Interviewer: The target is an archaeal protein containing a thiamine pyrophosphate-binding domain: MAIKDFPIEEYVLPGNAACPGCPSTMGLRTVLKALGKKTILTICYNNQIYSNTGIQRSGATPYAAWTTTTVKGKKEFRKDIGEIIIAHHVPYAATACVSYPEDLYNKVKKTMGIRGPKYIEILAPCPPGWRFSMDKTVEMGKLAVETGAWILYEYENGKLSFNGISKSIAEGKYKPKPVEDWLKLQGRFSHLFKPEKDIVRINAIKDHIRDTWEHYKKLASL

The starting minibinder is: GLHLVGLYVYEDVLVMVWNKGKDRLLVIVYFFKDGKEVEEYTKNVESDEDMEKVRRRIREYLESQ

Modelled complex:
């Protein structure tokens, strides 16, 4: 018995949104017009790797992360598909995380009442791809948000706003946890800590996170 | 490894389906009321009967609303 036996109205479909072959096609699905019944919703399951033939880098793979094609660590920062989508002025775009199911649920439900193209990018930690123990999947997603490495936001009617802990971070009410807490749990970053801490690349990650937050705060203030 | 293979929203329910490999699934059901999570139900699914238990639990919740 398969999961396809659940109710007919499915607004979120499974897919490899961390596009394995081409970053320019990653997370951007062909907009399908509903036959007068459904809204157009694109879902990006962002697991930050190319998983079809192994653990290869993708446009979503973070800077300095190990993959089979970046054995010394990725040299580029991740591609931000959400920013690209927002530049096209869609009626709704959001980020979400599997570790924050209430936030994710409410974002999906909101799209049911919005006409036009919509986009949700969902962070889904990948134990084999990120090289961490399977029992830490929820913690991994929570740390991504609590450190500010993953930003929870909505872009609706031309306005960007932050959600949950990300809102508290943006308002100065929550001090982000050190990003090292998130990096250390992932084998794909072990080379940043052993045999010695790679302070240069760790600081580059921190600087990128700060710059990304400054960017989204500016968008939210418009 | 553990991969998200399904995400479903229906009425006041969110279902996440994770593939554990070898025809094994981990199904997590989140139940909501007025947009707030009120309950979770987790089931290791290795058979049609296991999945039917998941569907029955969801049906029971929705009918109790």
């Amino acid at each position: 018995m398969a999961i396809k036996d659940f109710p007919i109205e499915e607004y979120v479909l499974p897919g490899n949104a961390a596009c394995p072959g081409c970053p320019s096609t990653m997370g951007l699905r062909t907009v399908l017009k509903a036959l007068g019944k459904k809204t157009i919703l694109t879902i990006c399951y962002n697991n930050q790797i190319y998983s079809n033939t192994g653990i290869q880098r993708s446009g979503a793979t973070p800077y300095a992360a190990w993959t089979t094609t970046t054995v010394k660590g990725k040299k580029e920062f991740r591609k931000d598909i959400g920013e690209i989508i927002i530049a096209h002025h869609v009626p709704y775009a959001a980020t979400a995380c599997v570790s924050y199911p209430e936030d994710l649920y409410n974002k999906v439900k909101k799209t049911m009442g919005i006409r036009g193209p919509k986009y949700i990018e969902i962070l889904a930690p990948c134990p084999p791809g990120w090289r961490f123990s399977m029992d830490k999947t929820v913690e991994m997603g929570k740390l991504a948000v609590e450190t500010g490495a993953w930003i929870l936001y909505e872009y609706e009617n031309g306005k960007l706003s932050f959600n949950g802990i990300s809102k508290s971070i943006a308002e100065g009410k929550y001090k982000p946890k050190p990003v090292e807490d998130w990096l250390k749990l992932q084998g794909r970053f072990s080379h940043l800590f052993k045999p010695e801490k790679d302070i240069v690349r760790i600081n580059a990650i921190k600087d990128h996170i700060r710059d990304t937050w400054e960017h989204y705060k500016k968008l939210a203030s418009l | 490894g553990l991969h998200l293979v399904g995400l479903y929203v229906y009425e006041d329910v969110l279902v996440m389906v994770w593939n554990k490999g070898k025809d094994r699934l981990l199904v997590i059901v989140y139940f909501f009321k007025d947009g707030k999570e009120v309950e979770e139900y987790t089931k290791n699914v290795e058979s049609d009967e296991d999945m039917e238990k998941v569907r029955r639990r969801i049906r029971e919740y929705l009918e109790s609303q």

Where do they meet?

Designer: The binder's sheet covers the target's V98 and the helix bearing P101, L104 and Y105, while the binder's helix meets target F6. All structures and binding outcomes here are computed, not measured.

Interviewer: Binder strand residues M16 and Y30 touch target V98 and P101, respectively. What happens to affinity with M16F/Y30F?

Designer: Predicted affinity falls. The rings keep those contacts and F16 adds target L104, but the binder shifts and loses contacts elsewhere. The repositioning may be the cost, though neither substitution can be singled out.

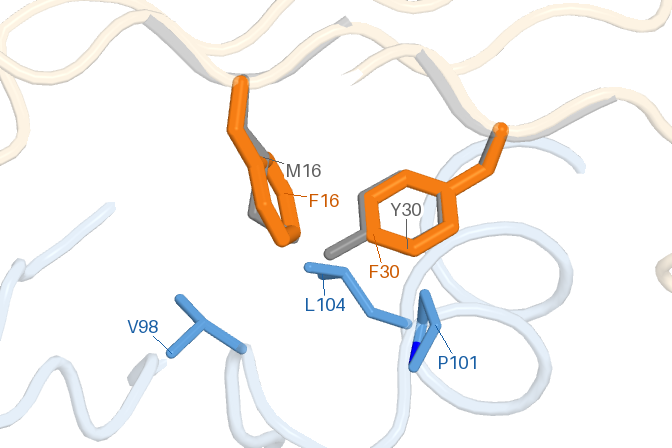
M16F/Y30F near target V98, P101 and L104, with the old binder overlaid on the new pose, old side chains gray, new ones orange and target residues blue. Throughout, dashed lines are the polar contacts of just the one model drawn; the text counts only contacts that most of the models share.

Interviewer: Back at binder M16, and at E37, whose backbone hydrogen-bonds to target E102: does M16Y/E37R favour binding or disfavour it?

Designer: Neither, the prediction suggests. Y16 touches target V98 and L104 and hydrogen-bonds to V98's backbone, while R37 loses the E102 bond. Gain and loss may cancel. The starting sequence remains the working design.

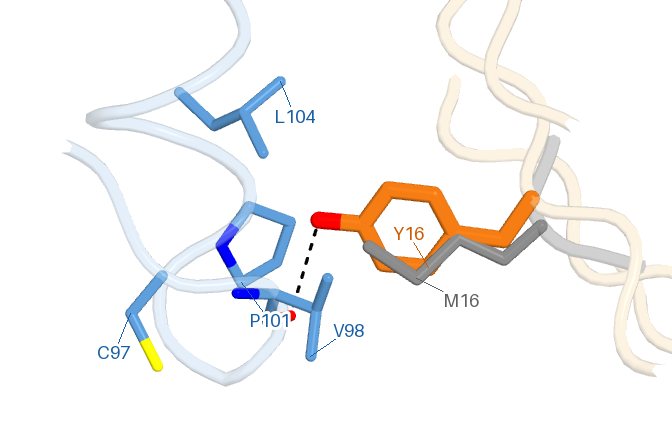
M16Y beside target V98, P101 and L104.

Interviewer: The binder's first-strand G6 only grazes target I3 and Y45. True or false: G6Y binds less tightly than the working design.

Designer: False; predicted binding is roughly equal, so glycine stays. The ring merely brushes target L13, R29 and Y45, apparently finding no snug pocket.

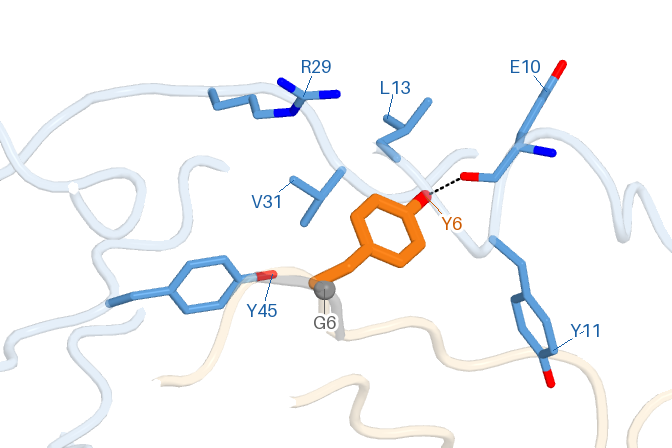
G6Y near target L13, R29 and Y45, with the old binder overlaid on the new pose.

Interviewer: Next door, binder L7 rests against target V12, Y45 and L104. Is binding worse or better with L7I/E37L, which also revisits the E102 contact?

Designer: Better, as modelled, and this becomes the working design. I7 touches target Y45, L104 and I122, and its backbone hydrogen-bonds to Y45. L37 keeps the backbone bond to E102. Isoleucine's β-branching suits strands and may improve the alignment, but the pair shares the credit.

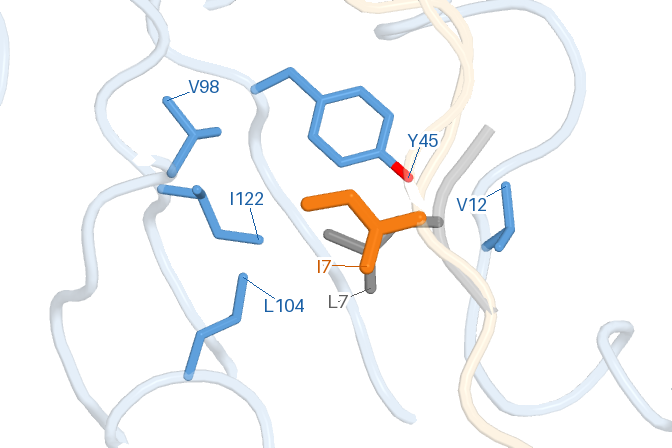
L7I among target Y45, L104 and I122.

Interviewer: R59, in the binder's helix, hardly reaches target M1. What does R59P do to affinity?

Designer: Predicted affinity holds steady. Proline makes no lasting target contact, and there was probably little to lose. It can disrupt helices, though, and it isn't kept.

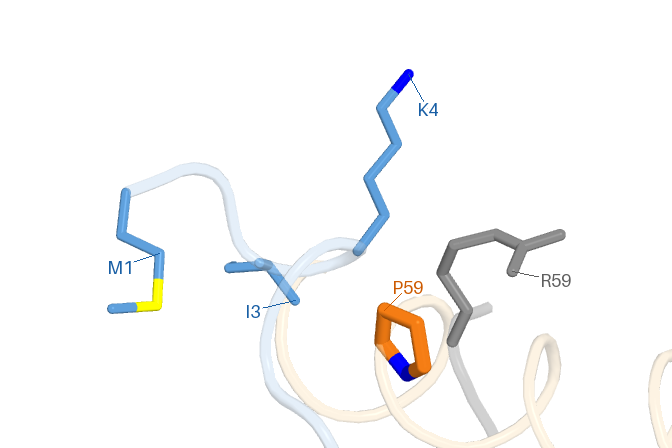
R59P with target M1, I3 and K4.

Interviewer: Binder loop residue E11 hydrogen-bonds through its backbone to target Y105 and K109. Does E11S favour binding?

Designer: It seems neutral in the model, and E11 stays. Serine preserves both bonds, suggesting that the backbone matters more than the charge.

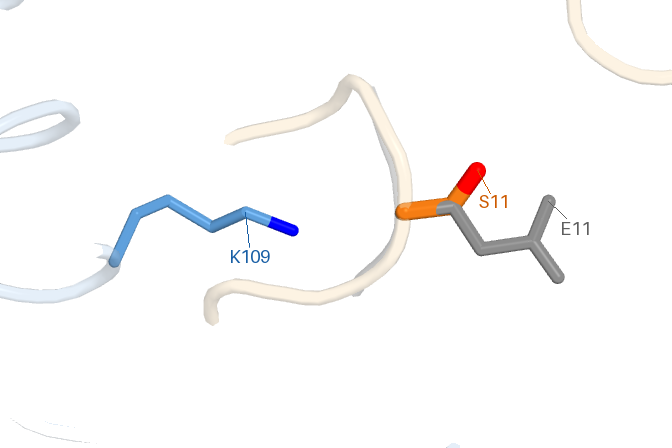
E11S beside target K109.

Interviewer: L2, in the binder's opening loop, touches target P127 and M134. True or false: L2E weakens binding.

Designer: False; it is predicted to bind more tightly and joins the working design. Glutamate keeps both contacts, while binder W18 and K20 gain target M134. Its methylenes may supply the packing while its charged tip faces water, letting neighbours settle closer.

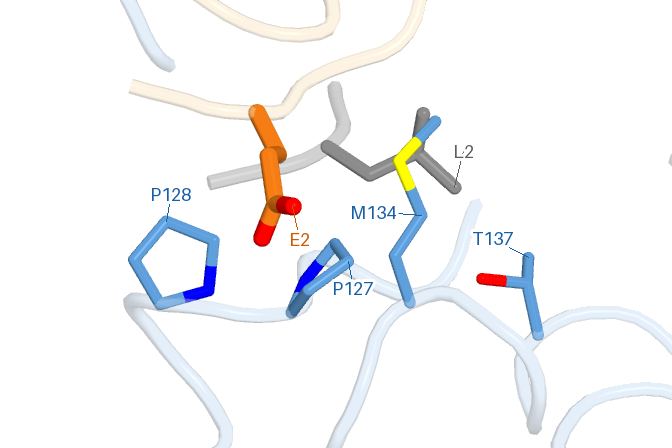
L2E near target P127 and M134.

Interviewer: Binder Y8, on the first strand, now lies against target I8. Worse or better with Y8T?

Designer: Neither; computed binding is unchanged, so Y8 remains. The binder repositions, T8 meets target Y11 and V12, and binder M51 and V54 take over the I8 contact, perhaps compensating for the ring.

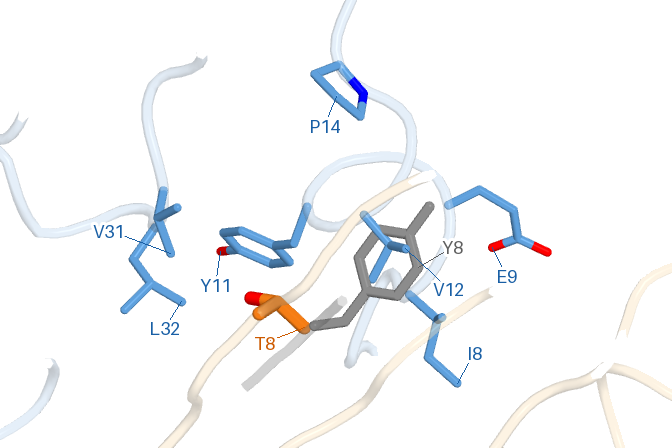
T8 of the Y8T variant among target I8, Y11 and V12.

Interviewer: The binder's third-strand F32 contacts target E102 and Y105. What happens to affinity with F32M?

Designer: It is expected to hold steady. Methionine keeps Y105 but drops E102, and binder M16 gains target P101. A flexible hydrophobe seems adequate, but the working design keeps F32.

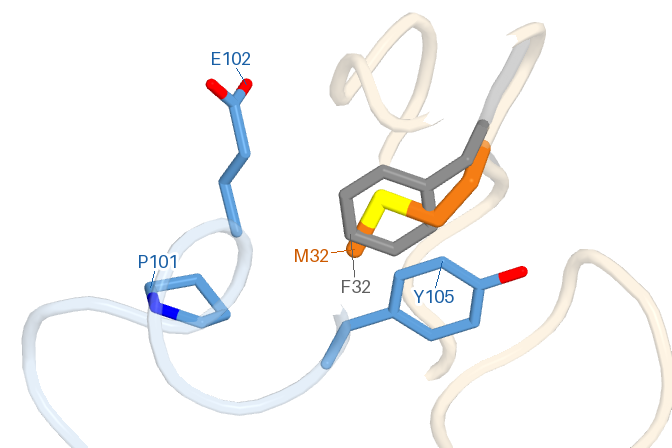
F32M beside target P101, E102 and Y105.

Interviewer: Binder E2 sits against target P127 and M134, while second-strand V15 has no consistent target partner. Does E2V/V15A favour binding or disfavour it?

Designer: The prediction disfavours it. V2 keeps both contacts and A15 still has none, so contacts don't explain the drop. Losing the charge or weakening the strand could each contribute.

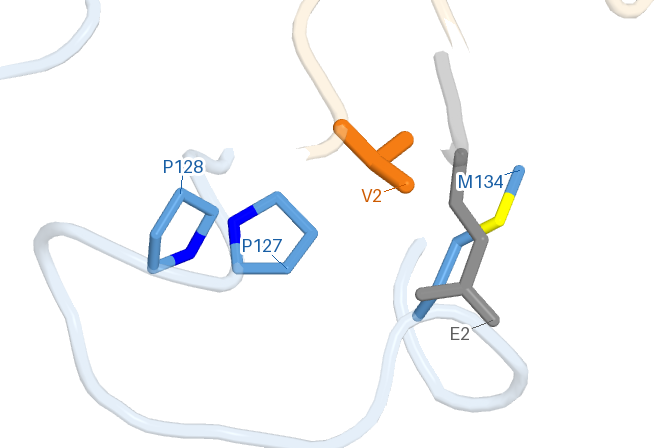
E2V near target P127 and M134.

Interviewer: The binder's first-strand L4 nestles against target Y45 and A124. True or false: L4A binds less tightly.

Designer: True, according to the prediction. Alanine loses both contacts and the binder shifts. A methyl group is probably too short to anchor this end of the strand.

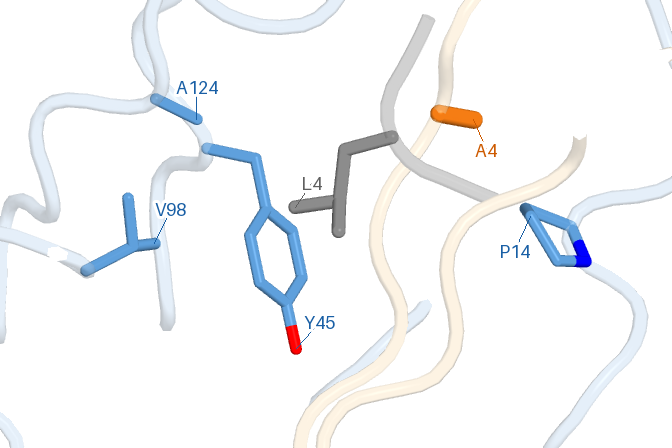
L4A near target Y45 and A124.

Interviewer: Binder V45, on the fourth strand, touches target M1. Is binding worse or better with V45I?

Designer: Neither, as computed, and valine stays. Isoleucine loses the contact without evident cost, so the target's very tip probably contributes little.

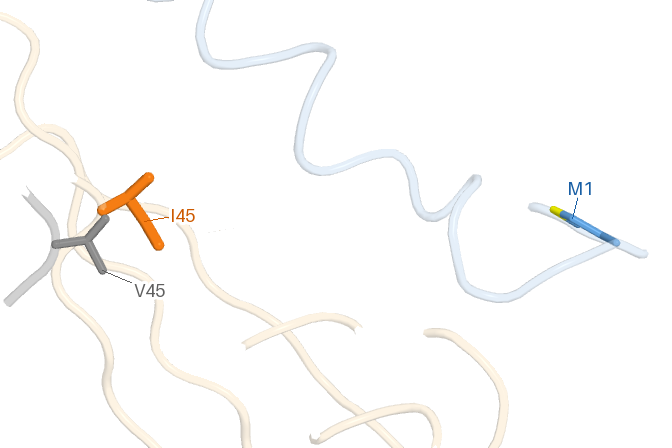
V45I near target M1.

Interviewer: The binder's second-strand L14 meets target P101, L104 and Y105. What happens to affinity with L14I?

Designer: Predicted affinity falls. I14 keeps L104 and Y105 but loses P101, and binder V9 loses target Y105 and K109. The two residues are isomers, so shape is the likely cause: branching nearer the backbone seems to fit this helix face poorly.

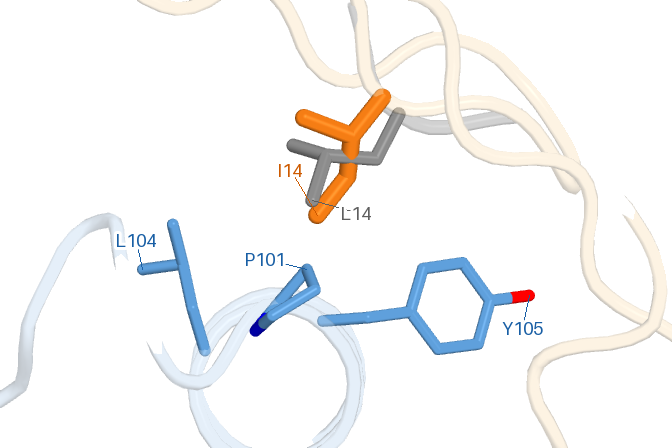
L14I against target P101, L104 and Y105.

Interviewer: Binder I28, on the third strand, makes no sustained contact with the target. Does I28W favour binding or disfavour it?

Designer: It favours predicted binding and enters the working design. Tryptophan reaches target V98, T137 and V138, and binder M16 gains P101, though binder L14 loses L104. The large indole probably spans a gap that isoleucine cannot, burying more nonpolar surface.

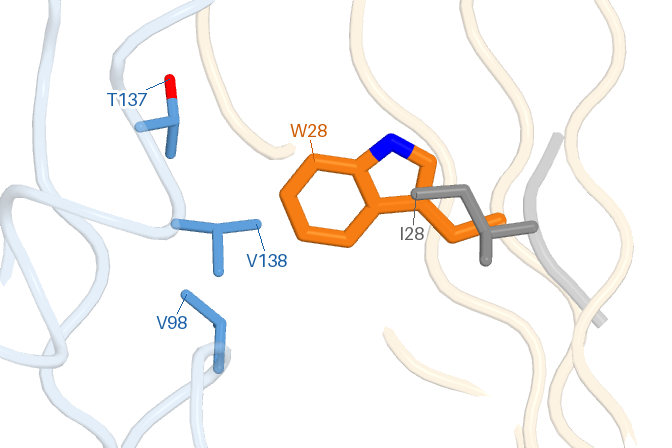
I28W with target V98, T137 and V138.

Interviewer: The binder's second-strand N19 just brushes target M134. True or false: N19S binds less tightly than the working design.

Designer: False; modelled binding is about equal, so N19 stays. Serine also only skims M134, suggesting a peripheral position.

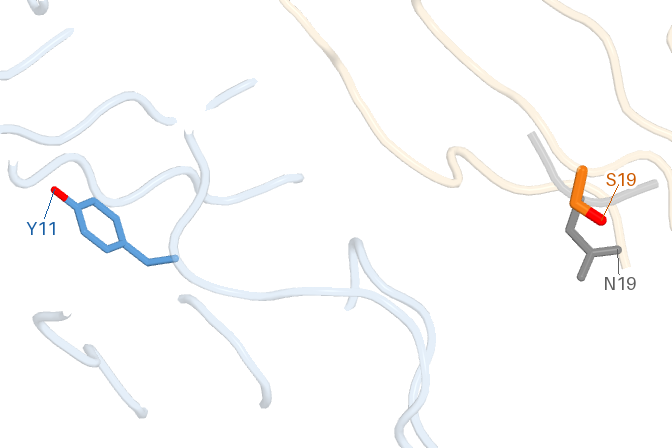
N19S with target Y11.

Interviewer: Which design comes out best overall?

Designer: The one carrying L2E/L7I/I28W/E37L. It is predicted to bind far better than the start, with a confidently modelled interface: GEHLVGIYVYEDVLVMVWNKGKDRLLVWVYFFKDGKLVEEYTKNVESDEDMEKVRRRIREYLESQ

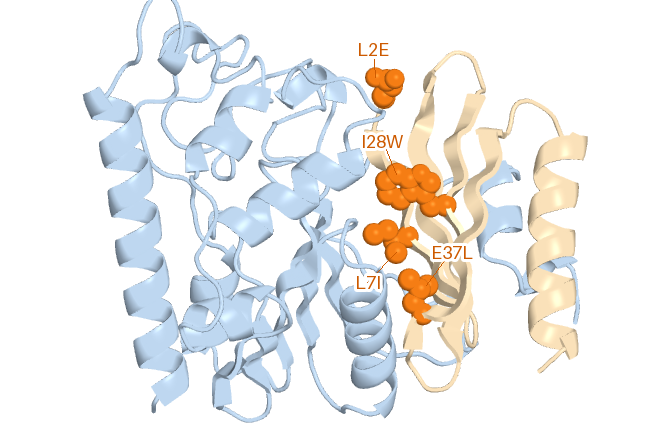
The final complex, with the target pale blue, the binder pale orange and side chains that differ from the start as orange spheres.

Interviewer: What does this target want from a binder?

Designer: The predictions favour a sheet with well-fitted hydrophobic side chains. Binder L4 and I7 cover target Y45, A124 and I122, while V9 and L14 meet the helix around target Y105. Binder M16, W18 and the far-reaching W28 surround target V98, with W28 extending to T137 and V138.

At the rim, they favour glutamate over leucine at binder position 2, beside target P127 and M134. Backbone hydrogen bonds from binder 7, 11, 35 and 37 secure the edges, and the side chains at 11 and 37 need not be acidic. Positions 6, 8, 19, 32, 45 and 59 tolerate the substitutions tried without gaining.

The predictions argue against shrinking L4 to alanine, putting isoleucine at 14, and the pairs M16F/Y30F and E2V/V15A. Added bulk appears to pay only where it reaches target surface without unsettling the rest.